How does a small helical protein hold on to a surface where greasy side chains lie among charges of both signs? That was the problem posed by a DUF655 domain-containing protein from the TACK group of archaea, at a site that mixed leucines with lysines, arginines and acidic residues.

Here is the target sequence: MKTFKTGKIMEEYGYVLDILYEKRKIRIHGEDQIIAGPIGQIIGEENFILMEFQLRKDAVIEELERIYIGKGEKYKARRFVRYITYNDLSYKARENLVKAVELIVRLNEDRWVDFFNRAGPISPRTHALELLSLIGKKTVLKIIEEREKEPFRNFSDIKSRIKIDPVKVLVDRIVGEIKGEEKHYLFVRKPSHLYRERFT

And here is the starting design, a minibinder of 83 residues: MTIEERLRLLGRPLSDIQSRAARADASEIRRVARDARRARRALREVLDEGSSGEDFTPEELERVRELHGAAQALFDETDRRAQ

Predicted complex (target, then binder):
Amino acid sequence: MKTFKTGKIMEEYGYVLDILYEKRKIRIHGEDQIIAGPIGQIIGEENFILMEFQLRKDAVIEELERIYIGKGEKYKARRFVRYITYNDLSYKARENLVKAVELIVRLNEDRWVDFFNRAGPISPRTHALELLSLIGKKTVLKIIEEREKEPFRNFSDIKSRIKIDPVKVLVDRIVGEIKGEEKHYLFVRKPSHLYRERFT
Amino acid sequence: MTIEERLRLLGRPLSDIQSRAARADASEIRRVARDARRARRALREVLDEGSSGEDFTPEELERVRELHGAAQALFDETDRRAQ
């Protein structure tokens, strides 16, 4: 399944990209609603889902702060508002997007090292690794050769053995997927109603 | 992002993890320990980069060592409680 159903939240934690203090008229499920600020524009750490939440007025919240947004008791987020796209992000949120993605990548190293150790073909002609920027078919072969000798242990190990910066290539790819610039989604998961028509 | 900004943003989770650890019960302490381990690993990568590279000032490298040490201590405490 390339998409998931519903407007329900699938993320437990997210990073605050911007805080919008003015009340706003927002179209939700075809109906306009007046939503009081402060409203956080938030990226989910697991699937990079872009969302808006009402935030608690009595909480101190900073840009790029990680906050709980799951189903349990929340101390900083108050209520889910809607899923959004890259184009819905404020100017400040767009500036913070790359930084937030970098934080997510750096703070979940095991996940990304596992991707390098286990990624395989996505079609007969295309390997998942070659979808990353700066990684062509020659580099894919080098990655496969090196991981067969010894699995990569960490980002520094990938960098020294392959001569690429794994954080940079992962961030570039994830941001490109968030922006809708990619044909294939390796990492970003969106509610189905937010996908552009990509299938030919 | 600058080295200084990276250190600030990677170090920020430590105060949140410390606060959560102070109030964590048995069910939460494992998640807290996991977050501490992840922060420690991220800071270790920055420390390894700074130790082998030329881009860090002595002050920045010392700051990374301090943050990594704090993350290590926090992980040791929370991991012990999670076992």
């Amino acid at each position: 399944m390339k998409t998931f159903k519903t407007g329900k939240i699938m993320e437990e934690y997210g990073y605050v990209l911007d805080i919008l203090y003015e009340k706003r008229k927002i179209r939700i499920h075809g109906e306009d609603q007046i939503i009081a600020g402060p409203i956080g524009q938030i990226i989910g750490e697991e699937n990079f889902i872009l969302m808006e939440f009402q935030l608690r007025k009595d909480a101190v919240i900073e840009e790029l702060e990680r906050i709980y947004i799951g189903k349990g008791e929340k101390y900083k987020a108050r209520r889910f508002v809607r899923y959004i796209t890259y184009n819905d992000l404020s100017y400040k949120a767009r500036e913070n997007l790359v930084k937030a993605v970098e934080l997510i990548v750096r703070l979940n190293e095991d996940r990304w090292v596992d991707f390098f150790n286990r990624a395989g073909p996505i079609s007969p002609r295309t390997h998942a690794l070659e979808l990353l920027s700066l990684i062509g078919k020659k580099t894919v072969l080098k990655i496969i050769e090196e991981r067969e000798k010894e699995p990569f242990r960490n980002f520094s190990d990938i960098k020294s053995r392959i001569k690429i910066d794994p954080v940079k290539v992962l961030v570039d790819r994830i941001v490109g997927e968030i922006k809708g610039e990619e044909k294939h989604y390796l990492f970003v998961r969106k509610p189905s109603h937010l996908y552009r028509e990509r299938f030919t | 992002m600058t080295i200084e900004e990276r250190l600030r943003l990677l170090g920020r989770p430590l105060s949140d993890i410390q606060s959560r650890a102070a109030r964590a019960d048995a069910s939460e302490i494992r998640r807290v320990a996991r977050d501490a381990r992840r922060a420690r690993r991220a800071l270790r990568e920055v420390l390894d980069e700074g130790s082998s590279g030329e881009d860090f000032t002595p002050e920045e490298l010392e700051r990374v060592r301090e943050l990594h040490g704090a993350a290590q201590a926090l992980f040791d405490e929370t991991d012990r409680r999670a076992q």

Every structure and outcome you will hear about was computed, and none was measured in an assay.

The binder began with two helices against the target. On helix 1, L9 and L10 covered the target's L64, L103 and L107, while E5, R6 and R12 paired with its K99, E102 and E62. On helix 2, D35 paired with the target's R66, and R37 and R41 met its acidic patch at E109 and D110. Each mutant was made from the running best and compared with it.

We begin with R12L. The binder's R12 formed a salt bridge with the target's E62 and hydrogen bonds to the backbone of E63 and L64. This mutant was predicted to bind far worse, and it could not be placed reliably on the target. Leucine has neither a charge nor a side-chain hydrogen bond donor, so an anchor had probably been lost.

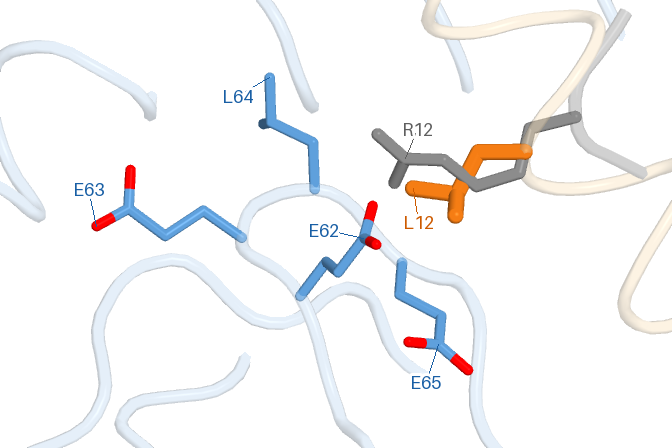
R12L is shown with target E62, E63, L64 and E65, the old side chain in gray, the new one in orange and the target's residues in blue. Only one of the repeated predictions is pictured each time, with dashes for its possible hydrogen bonds; the text goes by what most predictions agree on, which may be fewer bonds.

R12H put histidine in place of that same link to the target's E62 and neighboring backbone. The mutation was expected to reduce affinity sharply, again leaving the binding mode uncertain. Histidine can donate hydrogen bonds, but it is shorter and mostly uncharged, which suggests that arginine's reach and charge mattered here.

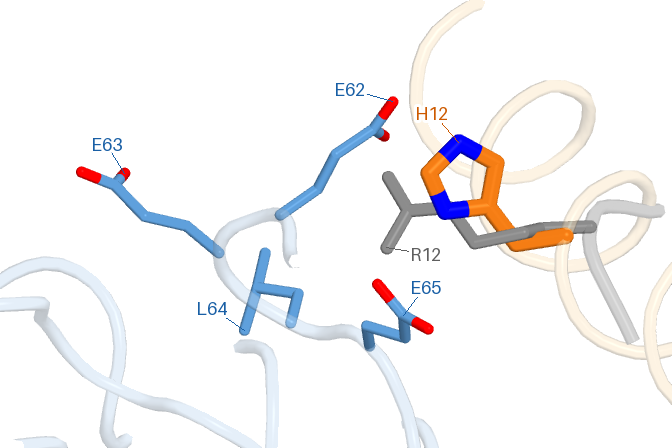
R12H, laid onto the earlier design's pose, appears beside target E62, E63, L64 and E65.

The next mutant combined R20K and D48N. On helix 1, R20 sat near the like charge of the target's R66, and on helix 2, D48 grazed the target's S156. Together the mutations were predicted to diminish binding greatly. No dependable arrangement emerged, and the old contacts did not explain why such conservative changes cost so much.

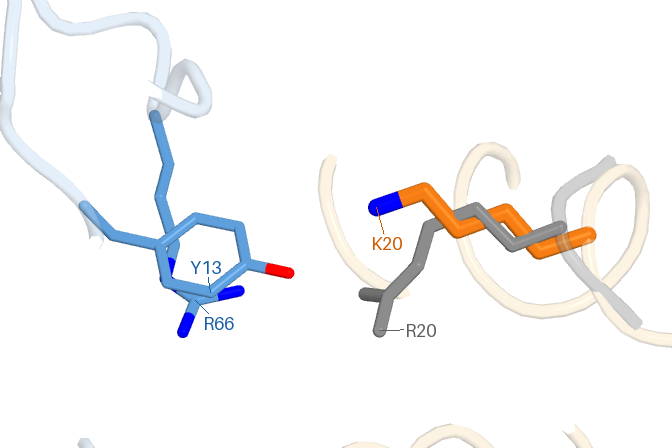
R20K is shown with target Y13 and R66.

E28K reversed a charge on helix 2, where the glutamate only brushed the target's Y13. The prediction was strongly deleterious. The lysine found no lasting partner, so contacts offered little explanation, though extra positive charge on an arginine-rich helix may have been unfavorable.

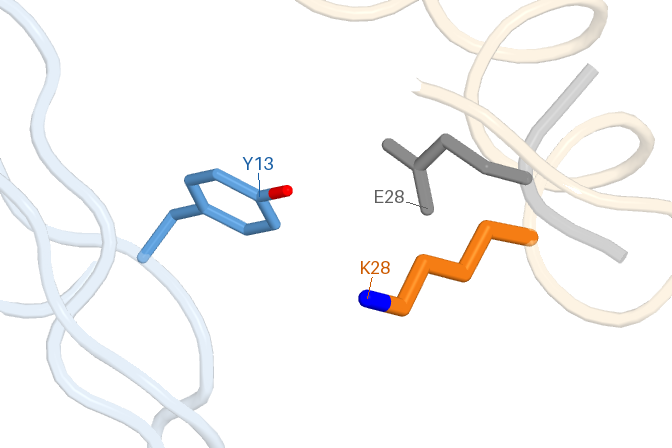
E28K appears next to target Y13.

Then came R6S with V46S. The binder's R6 bridged to the target's E102 and lay against its R106, which V46 on helix 2 touched lightly. This pair was expected to reduce affinity substantially, and the complex had no well-defined geometry. Losing the salt bridge was a plausible cause, but so was trading two larger side chains for serine, a poor helix former.

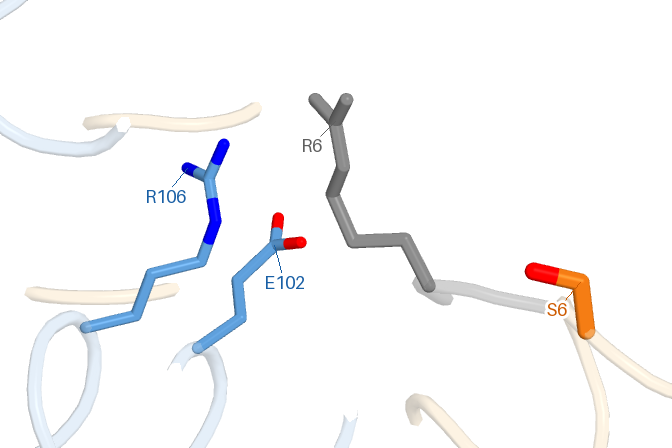
R6S, laid onto the earlier design's pose, is shown with target E102 and R106.

R6H with D48Q again replaced the arginine that met the target's E102 and R106, along with the aspartate at the edge of its S156. The mutant was predicted to bind much worse, and its placement was unreliable. Both mutants lacking R6 had fared badly, consistent with a useful salt bridge, although neither changed R6 alone.

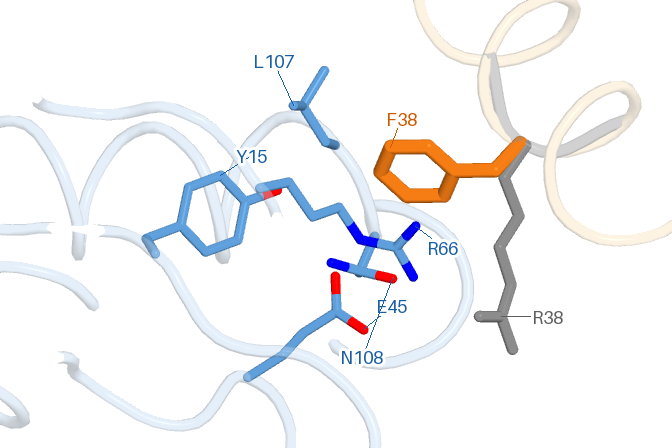
R38F is shown with target Y15, E45, R66, L107 and N108, with the old binder laid onto the new pose.

That close-up belongs to the mutant tried just before R6H with D48Q, which combined R20T and R38F. The binder's R20 lay near the target's R66, and R38 on helix 2 donated a hydrogen bond to the target's N108. The combination was predicted to be highly deleterious. The binder sat differently, with T20 against the target's Y75 and F38 against its R66 and L107, and these contacts apparently did not make up for leaving the original arrangement.

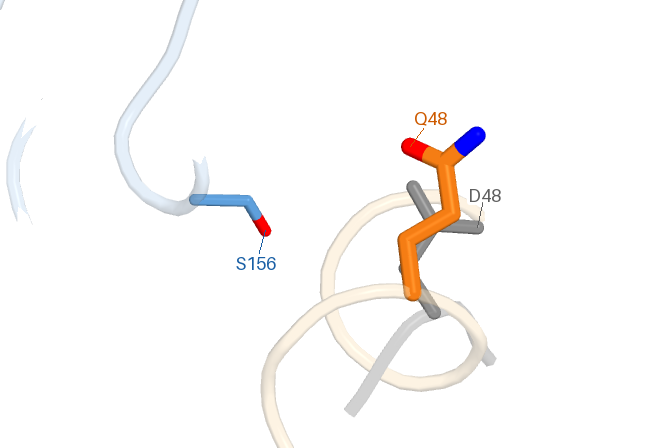
D48Q, laid onto the earlier design's pose, appears with target S156.

Still on the starting design, A39L came with L61Q. A39 on helix 2 just reached the target's L107, while L61 on helix 3 had no consistent contact with the target. This mutant was predicted to bind better and became the running best. L39 still only skimmed L107, and Q61 stayed clear of the target, so the contacts did not explain the gain. Both mutations were carried forward, with neither able to claim the credit.

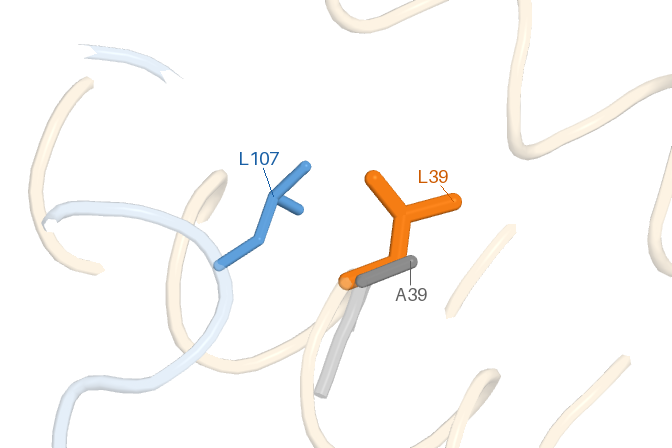
A39L is shown beside target L107.

Next was E45F, on helix 2. The glutamate hydrogen-bonded to the target's S156 and rested against its F155 and E109, which put two negative charges close together. The mutation was expected to enhance affinity, and it joined the running best. The phenylalanine nestled against the target's R106, F155, S156 and V167. Covering nonpolar surface and removing a repulsion probably outweighed the lost hydrogen bonds.

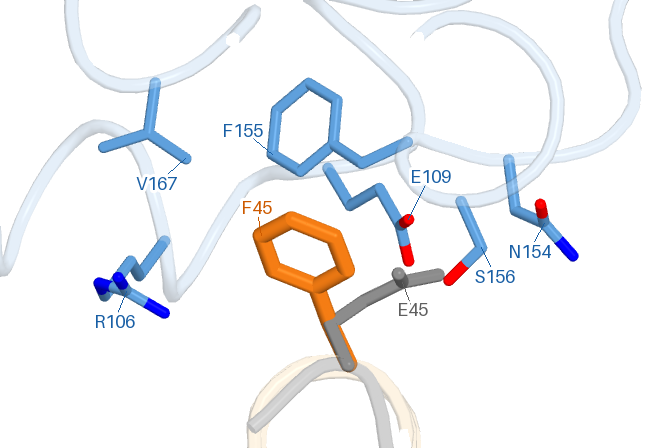
E45F is shown among target R106, E109, N154, F155, S156 and V167.

F45E with E49L took that ring away from the target's F155 and V167 and replaced a binder glutamate that now formed a salt bridge with the target's R106. The pair was predicted to diminish binding severely. E45 regained its hydrogen bonds to S156 but also its closeness to E109, and L49 made only glancing contact with the target's R106 and K159. The loss of the ring and of the salt bridge may both have contributed.

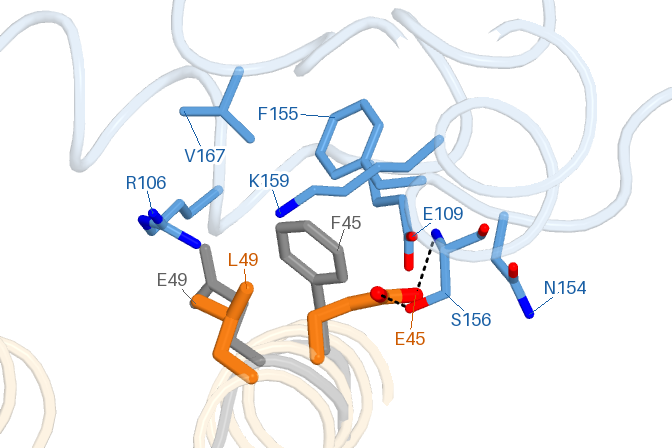
F45E and E49L appear with target R106, E109, N154, F155, S156, K159 and V167.

P13R changed a proline within helix 1 that lightly touched the target's L107. The mutant was predicted to bind far worse. The arginine hydrogen-bonded to the target's Y15 but pressed against its positively charged R66. The binder shifted, gaining a salt bridge from R8 to the target's E62 and losing the one from R6 to E102. A long cation here seemed to push the helix out of position.

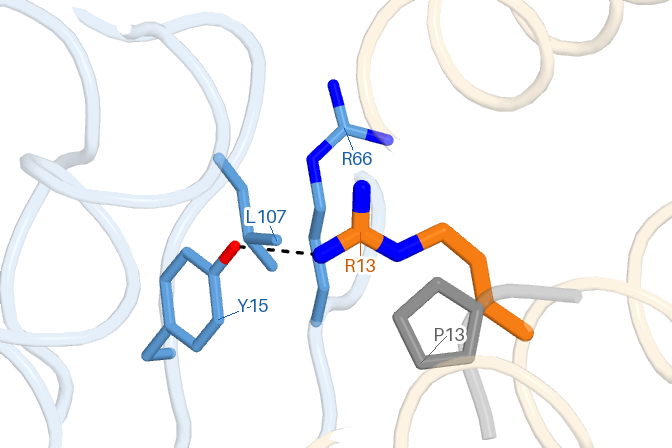
P13R is shown with target Y15, R66 and L107.

P13V put valine in place of the same proline beside the target's L107. This was predicted to be beneficial, and it was added to the running best. Valine touched L107 just as lightly, and the binder's L10 lost its contact with the target's L103, so the contacts gave no clear reason. Perhaps valine steadied the helix by restoring a backbone hydrogen bond, without arginine's length and charge.

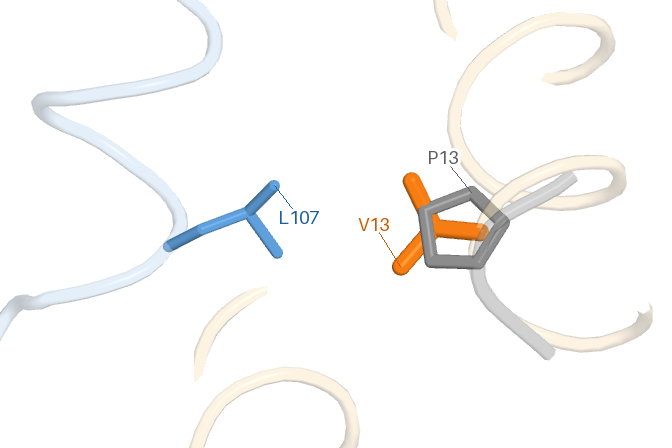
P13V appears beside target L107.

D48L replaced an aspartate that by now leaned on the target's S156 and hydrogen-bonded to it. The mutation was expected to reduce affinity by a wide margin. The binder took up a different orientation, with L48 against the target's K99, E102 and L103. The polar contact may have helped to locate helix 2, whereas an exposed leucine favored another patch.

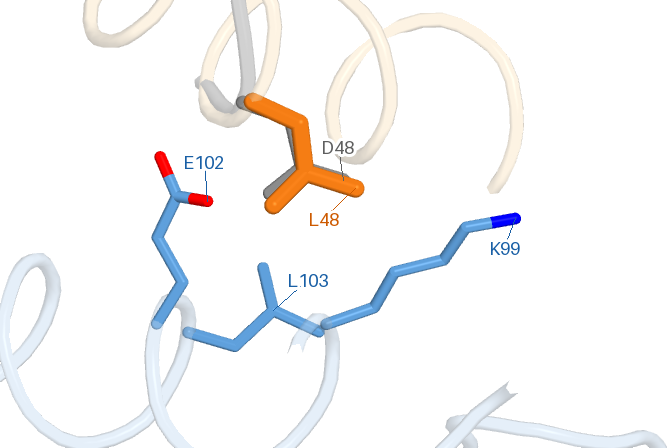
D48L is shown with target K99, E102 and L103, with the old binder laid onto the new pose.

L10F enlarged a helix 1 side chain that rested on the target's L107. The change was predicted to be neutral, so the running best kept its leucine. Phenylalanine reached the target's L103 and R106 as well as L107, while the binder's A42 lost contact with R106. The ring may simply have redistributed the packing.

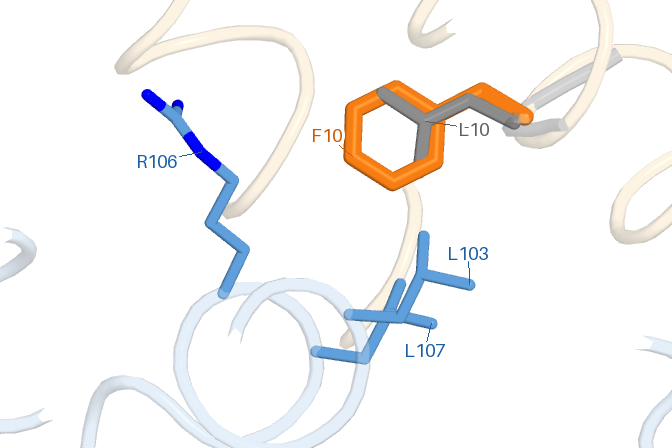
L10F is shown against target L103, R106 and L107.

F45E, this time alone, removed the ring that lay against the target's R106, F155, S156 and V167. It was predicted to diminish binding greatly. The glutamate formed a salt bridge with R106, but elsewhere the binder's R6 lost its bridge to E102, R12 its hydrogen bond to L64, and L39 its packing on L107. The phenylalanine therefore seemed to help seat the whole interface.

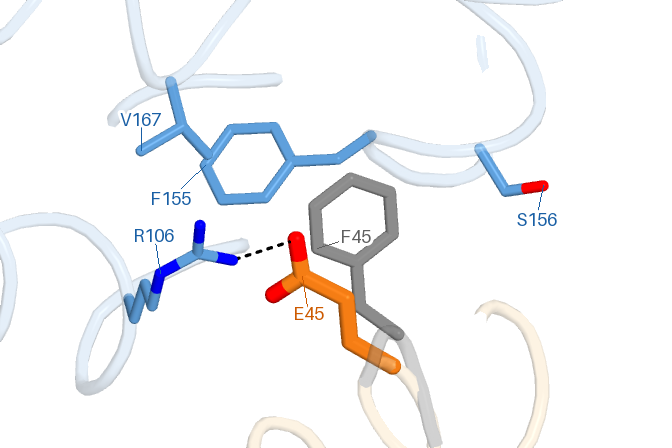
F45E appears with target R106, F155, S156 and V167.

R20E came with R41G. The binder's R20 was still near the target's R66, while R41 formed salt bridges with the target's E109 and D110 and a hydrogen bond to the backbone of R153. The pair was predicted to leave binding about the same and was not kept. E20 had no stable target contact, G41 scarcely reached E109, and the binder's R31 gained a hydrogen bond to the target's Y13. Either R41 mattered less than its contacts suggested, or relief from the repulsion at position 20 offset its loss.

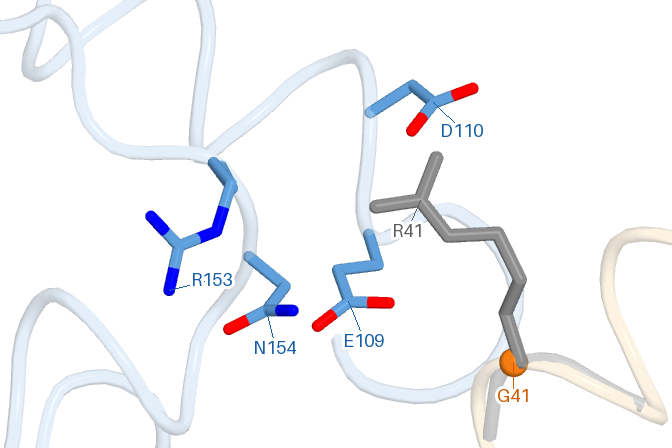
R41G is shown with target E109, D110, R153 and N154.

The best design overall carried P13V, A39L, E45F and L61Q. It was predicted to bind far better than the start, with a confidently modelled interface.

Here is its sequence: MTIEERLRLLGRVLSDIQSRAARADASEIRRVARDARRLRRALRFVLDEGSSGEDFTPEEQERVRELHGAAQALFDETDRRAQ

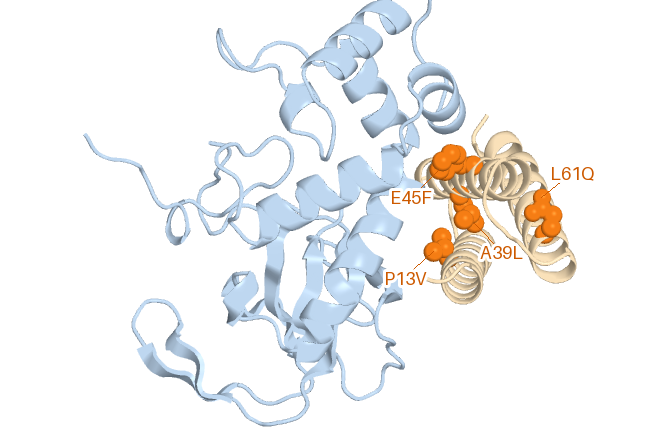
The whole final complex is shown with the target in pale blue, the binder in pale orange and the side chains that differ from the start as orange spheres.

So what did this target want from a binder? Most clearly, the predictions favored arginine at binder position 12, reaching the target's E62 and nearby backbone, and phenylalanine over glutamate at 45, against the target's F155 and V167. Between them, binder leucines 9, 10 and 39 covered the target's leucines, with phenylalanine tolerated at 10. The predictions also favored valine at 13, aspartate at 48 beside the target's S156 and, less certainly, arginine at 6 opposite its E102.

They disfavored new positive charge at binder positions 13 and 28, leucine at 48, and shorter replacements for R12. Mutants that gained contacts while moving the binder out of its original position were consistently predicted to bind far worse.